Side-chain replacements in a nanobody against succinate dehydrogenase assembly factor 2

The target was succinate dehydrogenase assembly factor 2 from Rudaea sp.

Target sequence, possibly a single domain of the protein: MRELDQLLGWWLDARYERAGTEAKAAFAELLEQPDPELWHWLQGHGAPSDVRWRAVIDEIRTRDHV

Starting nanobody, numbered sequentially along the chain: QVQLVESGGGLVQAGGSLRLSCAASRRISSFFKMAWFRQAPGKEREFVAKIDMVRGTTTYGDSVKGRFTISRDKGKNTVYLQMDSLKPEDTAVYYCAASLTRSSGFYPEEYDYWGQGTQVTVSS

Modelled complex:
Amino acid sequence: MRELDQLLGWWLDARYERAGTEAKAAFAELLEQPDPELWHWLQGHGAPSDVRWRAVIDEIRTRDHV
Amino acid sequence: QVQLVESGGGLVQAGGSLRLSCAASRRISSFFKMAWFRQAPGKEREFVAKIDMVRGTTTYGDSVKGRFTISRDKGKNTVYLQMDSLKPEDTAVYYCAASLTRSSGFYPEEYDYWGQGTQVTVSS
Repeated sequence: MRELDQLLGWWLDARYERAGTEAKAAFAELLEQPDPELWHWLQGHGAPSDVRWRAVIDEIRTRDHV
Repeated sequence: QVQLVESGGGLVQAGGSLRLSCAASRRISSFFKMAWFRQAPGKEREFVAKIDMVRGTTTYGDSVKGRFTISRDKGKNTVYLQMDSLKPEDTAVYYCAASLTRSSGFYPEEYDYWGQGTQVTVSS
């Protein structure tokens, strides 16, 4: 799904290199999740139970409001 | 705009080695994956090797497994293909590619950016 690649690609480009070990691991785990789950969360229609995943998702959802 | 520039191709005798380089105009850590493909005359572009930029996992085509090694140097924004035990069948133009997608990475259409290619010729 191209829209998801763009959203996740933003975090990879803007955050991954300087992210801590916990956030890097969370991002890698999120990349393995099914597209419907990722889309659901990124549209604000729920949240993952994992607090680390939620933090990454929240950063992506607010990426233009820093 | 992203540029990928391959180098290191040339003429080598069978059993020899070459190392190809692919220099990127932006941080290679910003791609999901990078790969090498090759195309011999009259054939379709063939998957050679890929590296996942998030986990560092490498994957190889069956015909090159055990002989070729893909690697990266993030500081130089460069991906390498070390080619050992070269055979005449390895003769092709070798292309570097990079992807902004989470696709499998085995098919050329899954890649967003391509280099111009470097010729590798293996003589018997």

All structures and changes in binding described here were predicted by computer rather than measured at the bench.

1. The first design made the replacement V54->A in the binder's CDR2, where valine lay against target Y16, F27, A28 and L31 and hydrogen-bonded to Y16 through its backbone. With alanine introduced, predicted affinity fell sharply, and the starting nanobody remained the current lead. No reliable bound structure emerged. Alanine lacks valine's two methyl branches and probably left this hydrophobic patch underfilled.

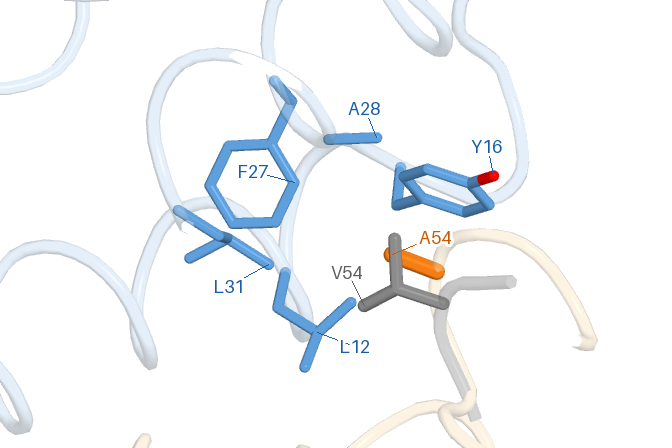
V54->A beside target Y16, F27, A28 and L31, with the old side chain in gray, the new one in orange and target residues in blue. The close-ups each come from a single predicted structure, whose polar contacts are dashed; the description keeps to bonds found in a majority of the models.

2. The next design combined F32->Y/V54->I/R102->K. Besides the valine, it replaced F32 of CDR1, which touched target L8, G9, L12 and L31, and R102 of CDR3, which formed salt bridges with target D5 and D35 and rested on L8 and L31. Computed affinity after these replacements stood far below that of the current lead. The binder could not be placed with confidence. Each change was chemically conservative, and the loss could not be assigned to any one of them.

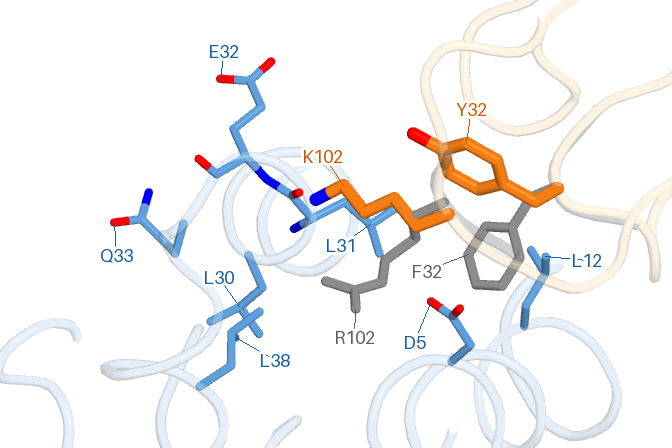
R102->K and F32->Y, superimposed on the earlier design's pose, near target D5, L12, L31 and L38.

3. S30->Y enlarged a CDR1 serine that lay against target D13. Following this replacement, the binder was expected to bind less tightly than the current lead. Tyrosine still touched D13, while binder R26 gained a salt bridge to that aspartate and binder V54 reached target L12. These added contacts did not explain the decline.

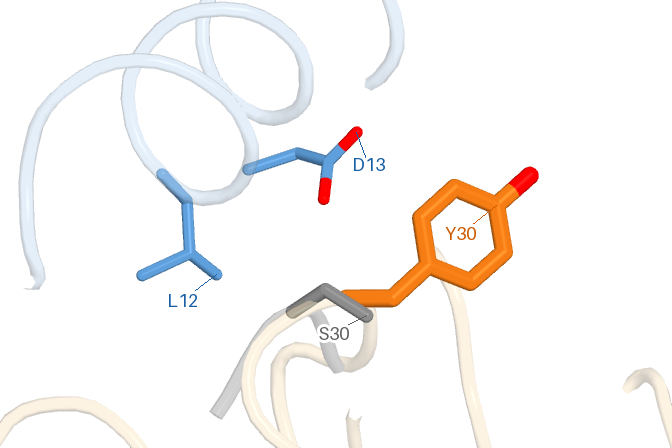
S30->Y beside target L12 and D13.

4. R102->Y put an aromatic ring in place of the arginine that paired with target D5 and D35. The variant was predicted to be much less able to bind than the current lead, and its position on the target was uncertain. A neutral, rigid tyrosine cannot form salt bridges and probably could not follow arginine's path past the target leucines.

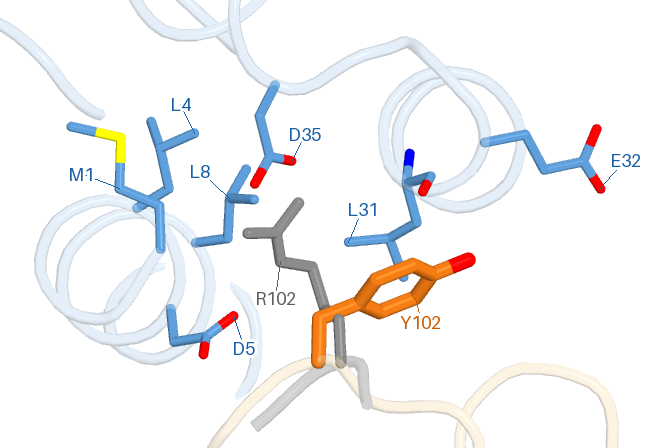
R102->Y, superimposed on the earlier design's pose, with target D5, L8, L31 and D35.

5. F32->S exchanged the ring that contacted target L8, G9, L12 and L31 for a small polar group. Under this replacement, modelled affinity moved steeply downward from that of the current lead. No dependable complex was obtained. Target G9 has no side chain and presumably leaves a hollow among the leucines, which a ring could cover but serine could not.

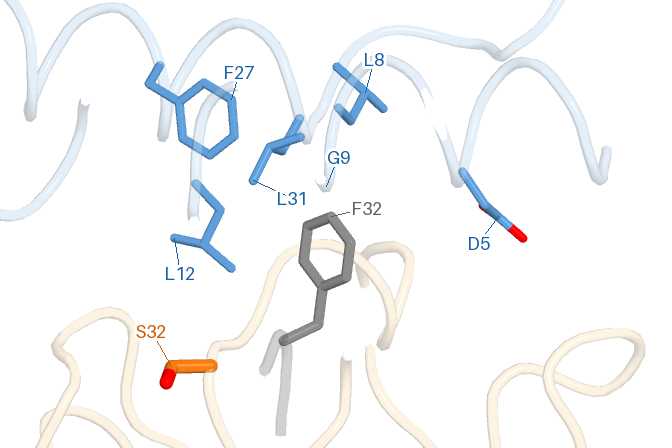
F32->S among target L8, G9, L12 and L31.

6. F106->Y added a hydroxyl to a CDR3 residue with no persistent target contact. The variant's predicted affinity appeared higher than that of the current lead, and the replacement was carried forward. Tyrosine made no lasting contact either, so the interface offered no explanation. An indirect effect on the shape of CDR3 was one possibility.

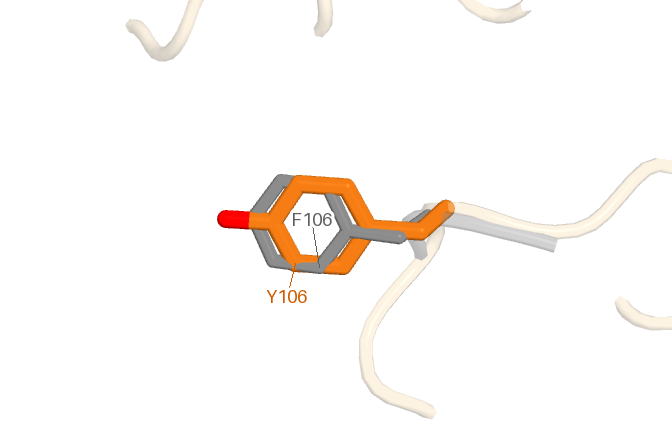
F106->Y, with no target residue near enough to be drawn.

7. M53->T changed a CDR2 methionine that neighboured binder V54 but had no stable contact with the target. With threonine introduced, computed affinity rose, and this design became the current lead. T53 only grazed target L12, while binder S30 gained a hydrogen bond to target D13. A shorter, less flexible side chain may have helped the loops settle against this helix.

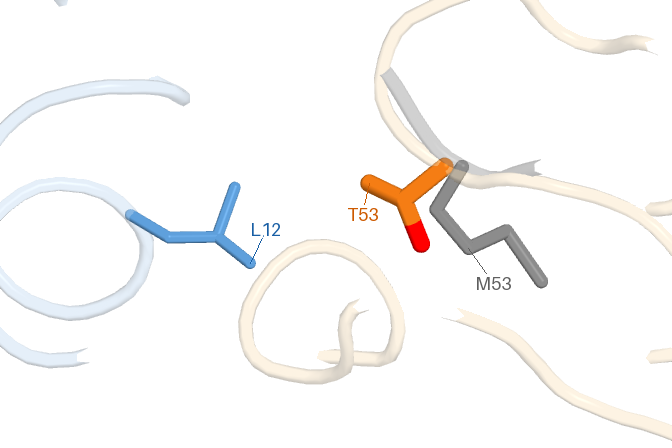
M53->T near target L12.

8. S30->N/T101->K/D112->S altered CDR1 and CDR3 together. Binder S30 had hydrogen-bonded to target D13, binder T101 had rested on target D5, and binder D112 had brushed target R2. Predicted affinity after these replacements stood far below that of the current lead. N30 shifted to target L12 and bonded to its backbone, K101 scarcely reached D5, and S112 had no lasting partner. In CDR1, R27 also lost its salt bridges to target D13 and E17 and its bond to the D13 backbone. That disruption plausibly contributed, although no single replacement could be blamed.

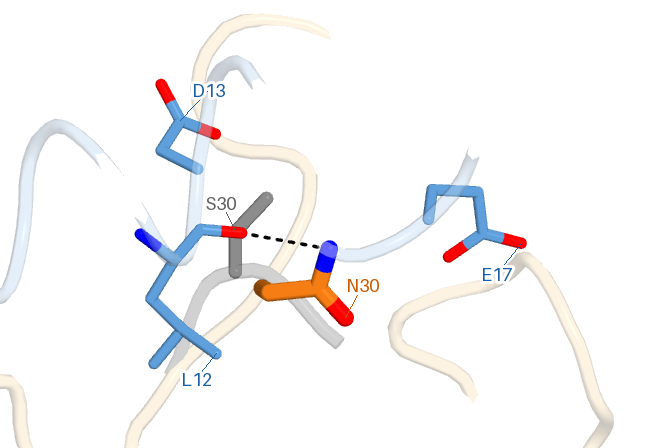
S30->N beside target L12, D13 and E17.

9. R102->P replaced the arginine that bridged target D5 and D35 and also bonded to D5 through its own backbone. Following this replacement, the binder was expected to bind far less tightly than the current lead. Its bound arrangement could not be established. Proline has neither a positive charge nor a backbone NH, and it restricts the loop, so it may have disturbed side-chain and backbone interactions at once.

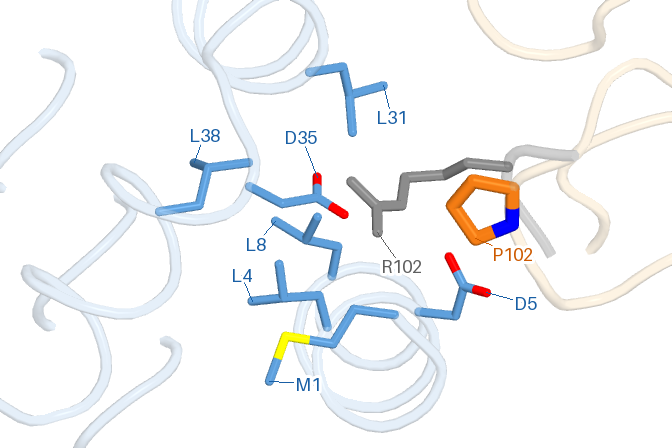
R102->P, superimposed on the earlier design's pose, with target D5, L8, L31 and D35.

10. R26->N removed a positive charge from CDR1, where the arginine made only glancing contact with target D13. The variant was predicted to be about as able to bind as the current lead and was not adopted. Asparagine had no regular target contact. R26 evidently contributed little, despite lying near an acidic residue.

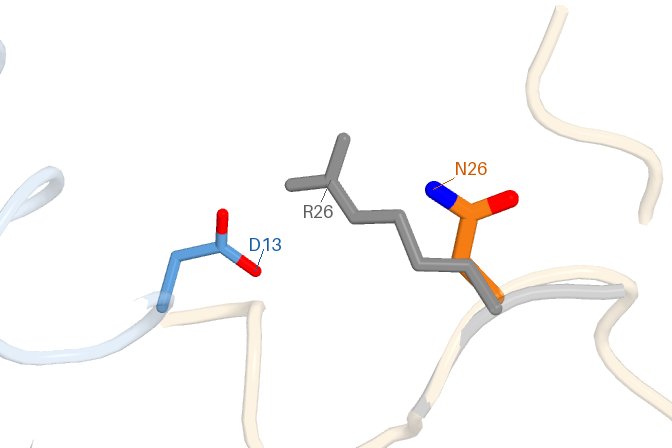
R26->N near target D13.

11. F32->L placed an aliphatic side chain where the ring met target L8, G9, L12 and L31. Under this replacement, computed affinity dropped far below that of the current lead, and no trustworthy binding geometry was found. Taken with the serine result, this suggested that hydrophobicity alone was insufficient and that the site favored a broad, flat ring.

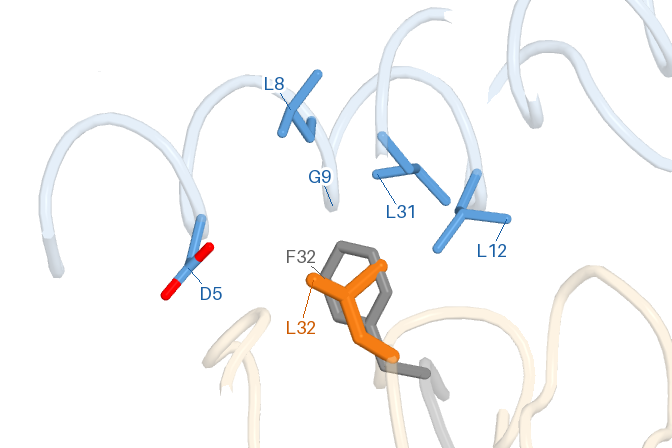
F32->L among target L8, G9, L12 and L31.

12. V54->I/G56->D/T101->S changed the valine on the patch around target F27, a CDR2 glycine with no persistent contact, and the threonine against target D5. The variant's modelled affinity appeared much lower than that of the current lead. I54 kept target Y16, F27 and A28 but lost L31, D56 found no stable partner, and S101 hydrogen-bonded to D5. Binder S29 lost a hydrogen bond to target E17. Isoleucine may have fitted the patch poorly, or the loop may have needed glycine's flexibility; this design could not separate these effects.

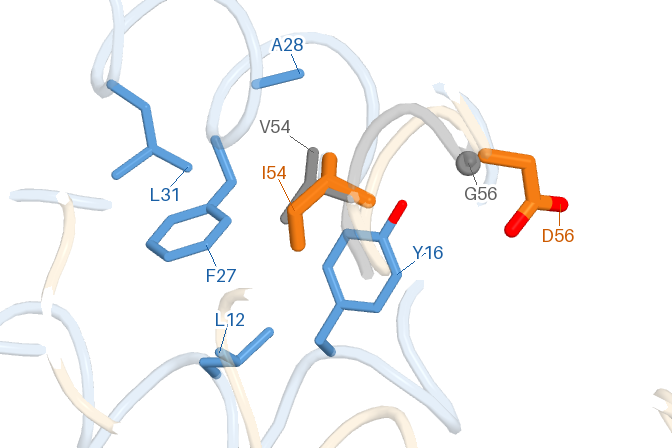
V54->I and G56->D with target Y16, F27, A28 and L31.

13. S30->G removed the side chain that touched and hydrogen-bonded to target D13. With glycine introduced, predicted affinity held roughly steady, and the current lead was retained. G30 made only faint contact with target L12 and D13. The serine's hydrogen bond therefore seemed dispensable, which also made it a doubtful explanation for the earlier gain from M53->T.

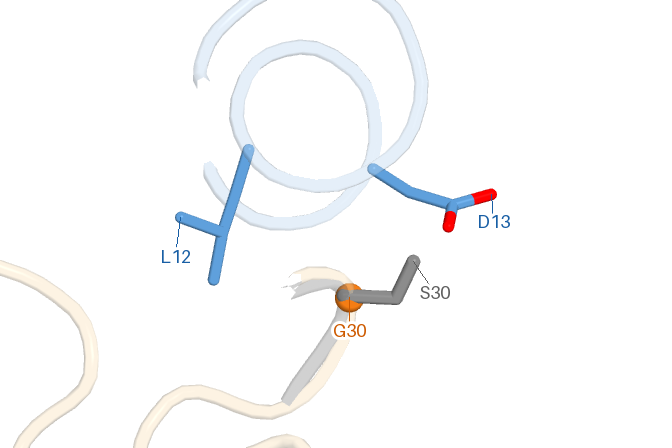
S30->G beside target L12 and D13.

14. F32->Y/R55->G/T101->S involved all three binder loops. F32 had lain on target L8, G9, L12 and L31, R55 had formed a salt bridge with target E32, and T101 had rested on target D5. Computed affinity after these replacements stood above that of the current lead, and all three were carried forward. Y32 kept L8, G9 and L12, traded L31 for D5, and hydrogen-bonded to the target backbone at D5 and G9. G55 gave up the salt bridge but took over from binder V54 the backbone bond to target Y16, while S101 only skimmed D5. Binder T53 gained contact with target Y16, and binder R102 added packing against target L4 and D5. A ring able to hydrogen-bond and a more pliable CDR2 may both have helped, but neither was tested alone.

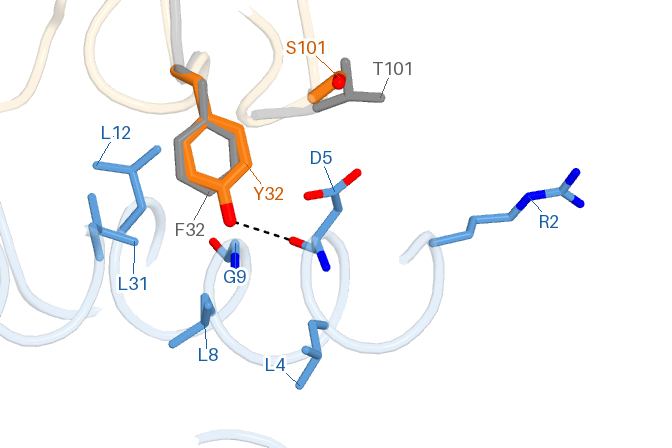
F32->Y and T101->S with target D5, L8, G9, L12 and L31.

15. R27->Y/T53->I/L100->Y replaced the arginine paired with target D13 and E17, the threonine against target L12 and Y16, and a CDR3 leucine that grazed target D5. Following these replacements, the binder was expected to bind far less tightly than the current lead. Y27 had no lasting contact, and I53 and Y100 touched the target only lightly. Binder S29 lost its bond to E17 and binder R102 lost target M1 and L4, although binder Y32 gained target L31. As in design 8, loss of the R27 salt bridges was a plausible cause, though not an isolated one.

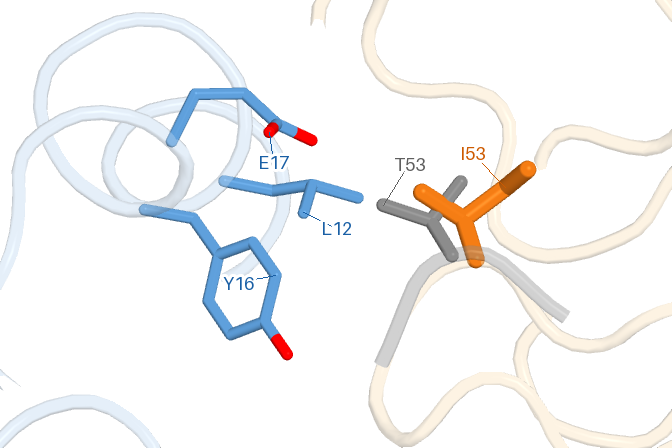
T53->I beside target L12, Y16 and E17.

16. V54->F introduced a large ring where valine met target Y16, F27, A28 and L31. The variant was predicted to be far less able to bind than the current lead and had no well-defined placement. Since alanine had also fared badly, the patch appeared to select for size and shape, with phenylalanine probably too bulky.

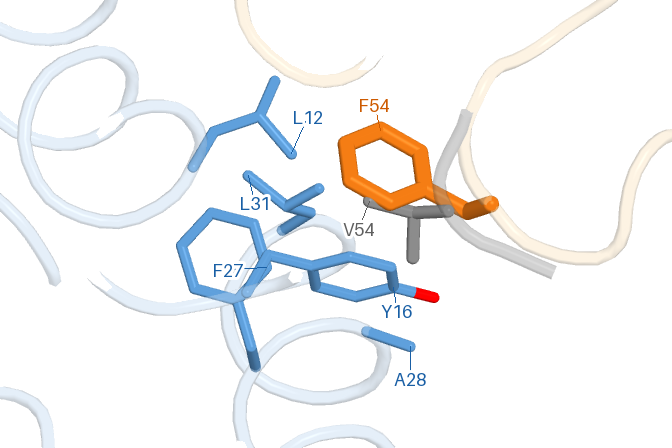
V54->F among target Y16, F27, A28 and L31.

17. Y32->R replaced the tyrosine that lay along target D5, L8, G9 and L12 and bonded to the helix backbone. Under this replacement, modelled affinity moved far below that of the current lead. No credible complex emerged. Although target aspartates lay nearby, a flexible, charged side chain was probably a poor substitute for a ring among the leucines.

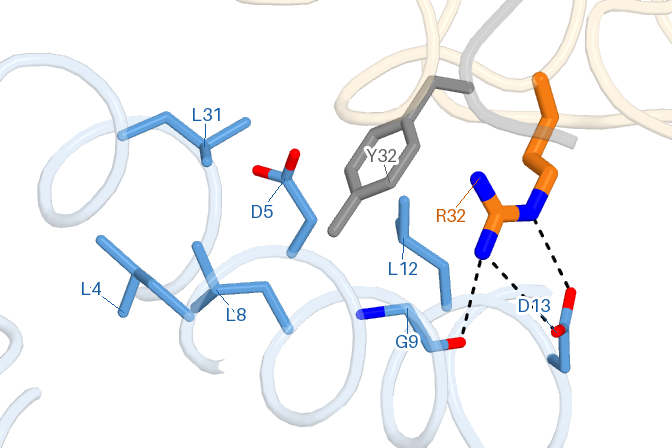
Y32->R with target D5, L8, G9, L12 and D13.

18. R102->K exchanged one basic residue for another. In the current lead, the arginine bridged target D5 and D35, lay against L4, D5 and L8, and bonded to the backbone of target M1. The variant's predicted affinity appeared lower, and it was set aside. Lysine kept the D35 salt bridge, both leucine contacts and the bond from its own backbone to D5, but lost the D5 salt bridge and the M1 bond. New contacts from binder Y32 to target L31 and binder S101 to target D5 did not compensate. Lysine's single amino group probably could not reach as many partners as arginine's broad guanidinium group.

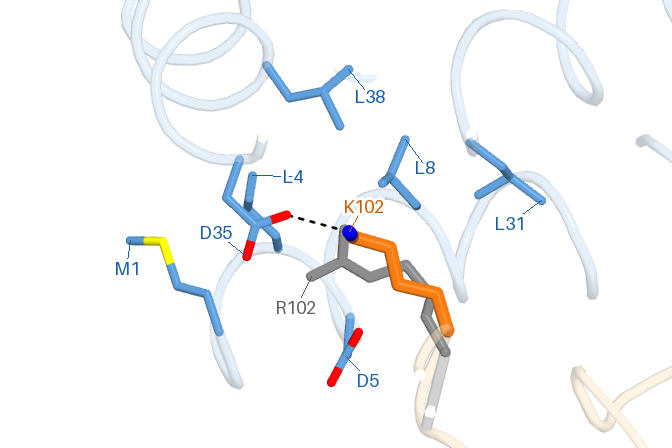
R102->K with target M1, L4, D5, L8 and D35.

19. S29->R/S30->R/R102->N replaced two CDR1 serines, hydrogen-bonded to target E17 and D13 respectively, and the arginine between target D5 and D35. With these replacements introduced, computed affinity fell far below that of the current lead. The binder could not be positioned reliably. Loss of R102 was a likely contributor, given the single replacements there, although the new arginines may also have crowded CDR1.

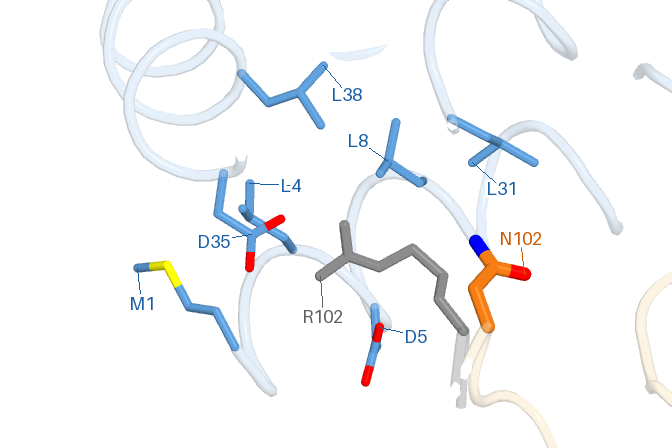
R102->N, superimposed on the earlier design's pose, with target M1, L4, D5, L8 and D35.

The best design overall was design 14, which carried F32->Y/M53->T/R55->G/T101->S/F106->Y relative to the start. It was predicted to bind far better than the starting nanobody, and its interface was modelled with confidence.

Final sequence: QVQLVESGGGLVQAGGSLRLSCAASRRISSFYKMAWFRQAPGKEREFVAKIDTVGGTTTYGDSVKGRFTISRDKGKNTVYLQMDSLKPEDTAVYYCAASLSRSSGYYPEEYDYWGQGTQVTVSS

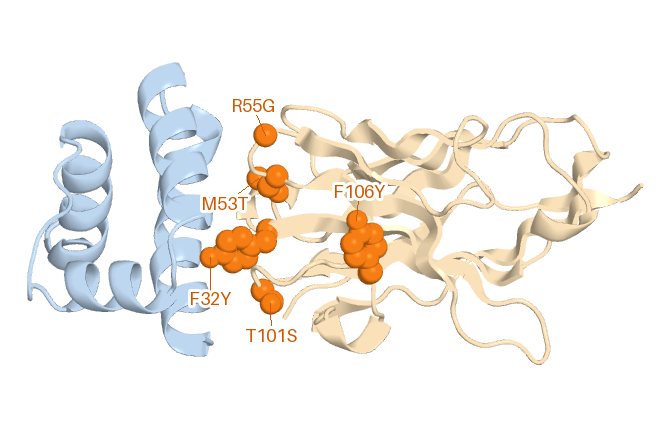
The whole final complex, with the target in pale blue, the binder in pale orange and the side chains that differ from the start as orange spheres.

The predictions favored an interface built on binder positions 32, 54 and 102. Position 32 needed an aromatic ring over target G9, L8 and L12, with tyrosine adding bonds to the helix backbone. Position 54 favored valine on the hydrophobic patch of target Y16, F27, A28 and L31. Position 102 favored arginine, which could lie along the target leucines while pairing with both D5 and D35.

Around this core, the predictions favored threonine at binder position 53 and, for reasons the contacts did not reveal, tyrosine at 106. Keeping binder R27 against target D13 and E17 also seemed useful, although that evidence, like the support for binder G55 and S101, came only from combined replacements. Binder position 26 tolerated asparagine, and position 30 tolerated glycine but was less suited to tyrosine.

The clearest choices to avoid in the binder were serine, leucine or arginine at 32, a much smaller or larger side chain at 54, and tyrosine or proline at 102, where even lysine lowered predicted affinity.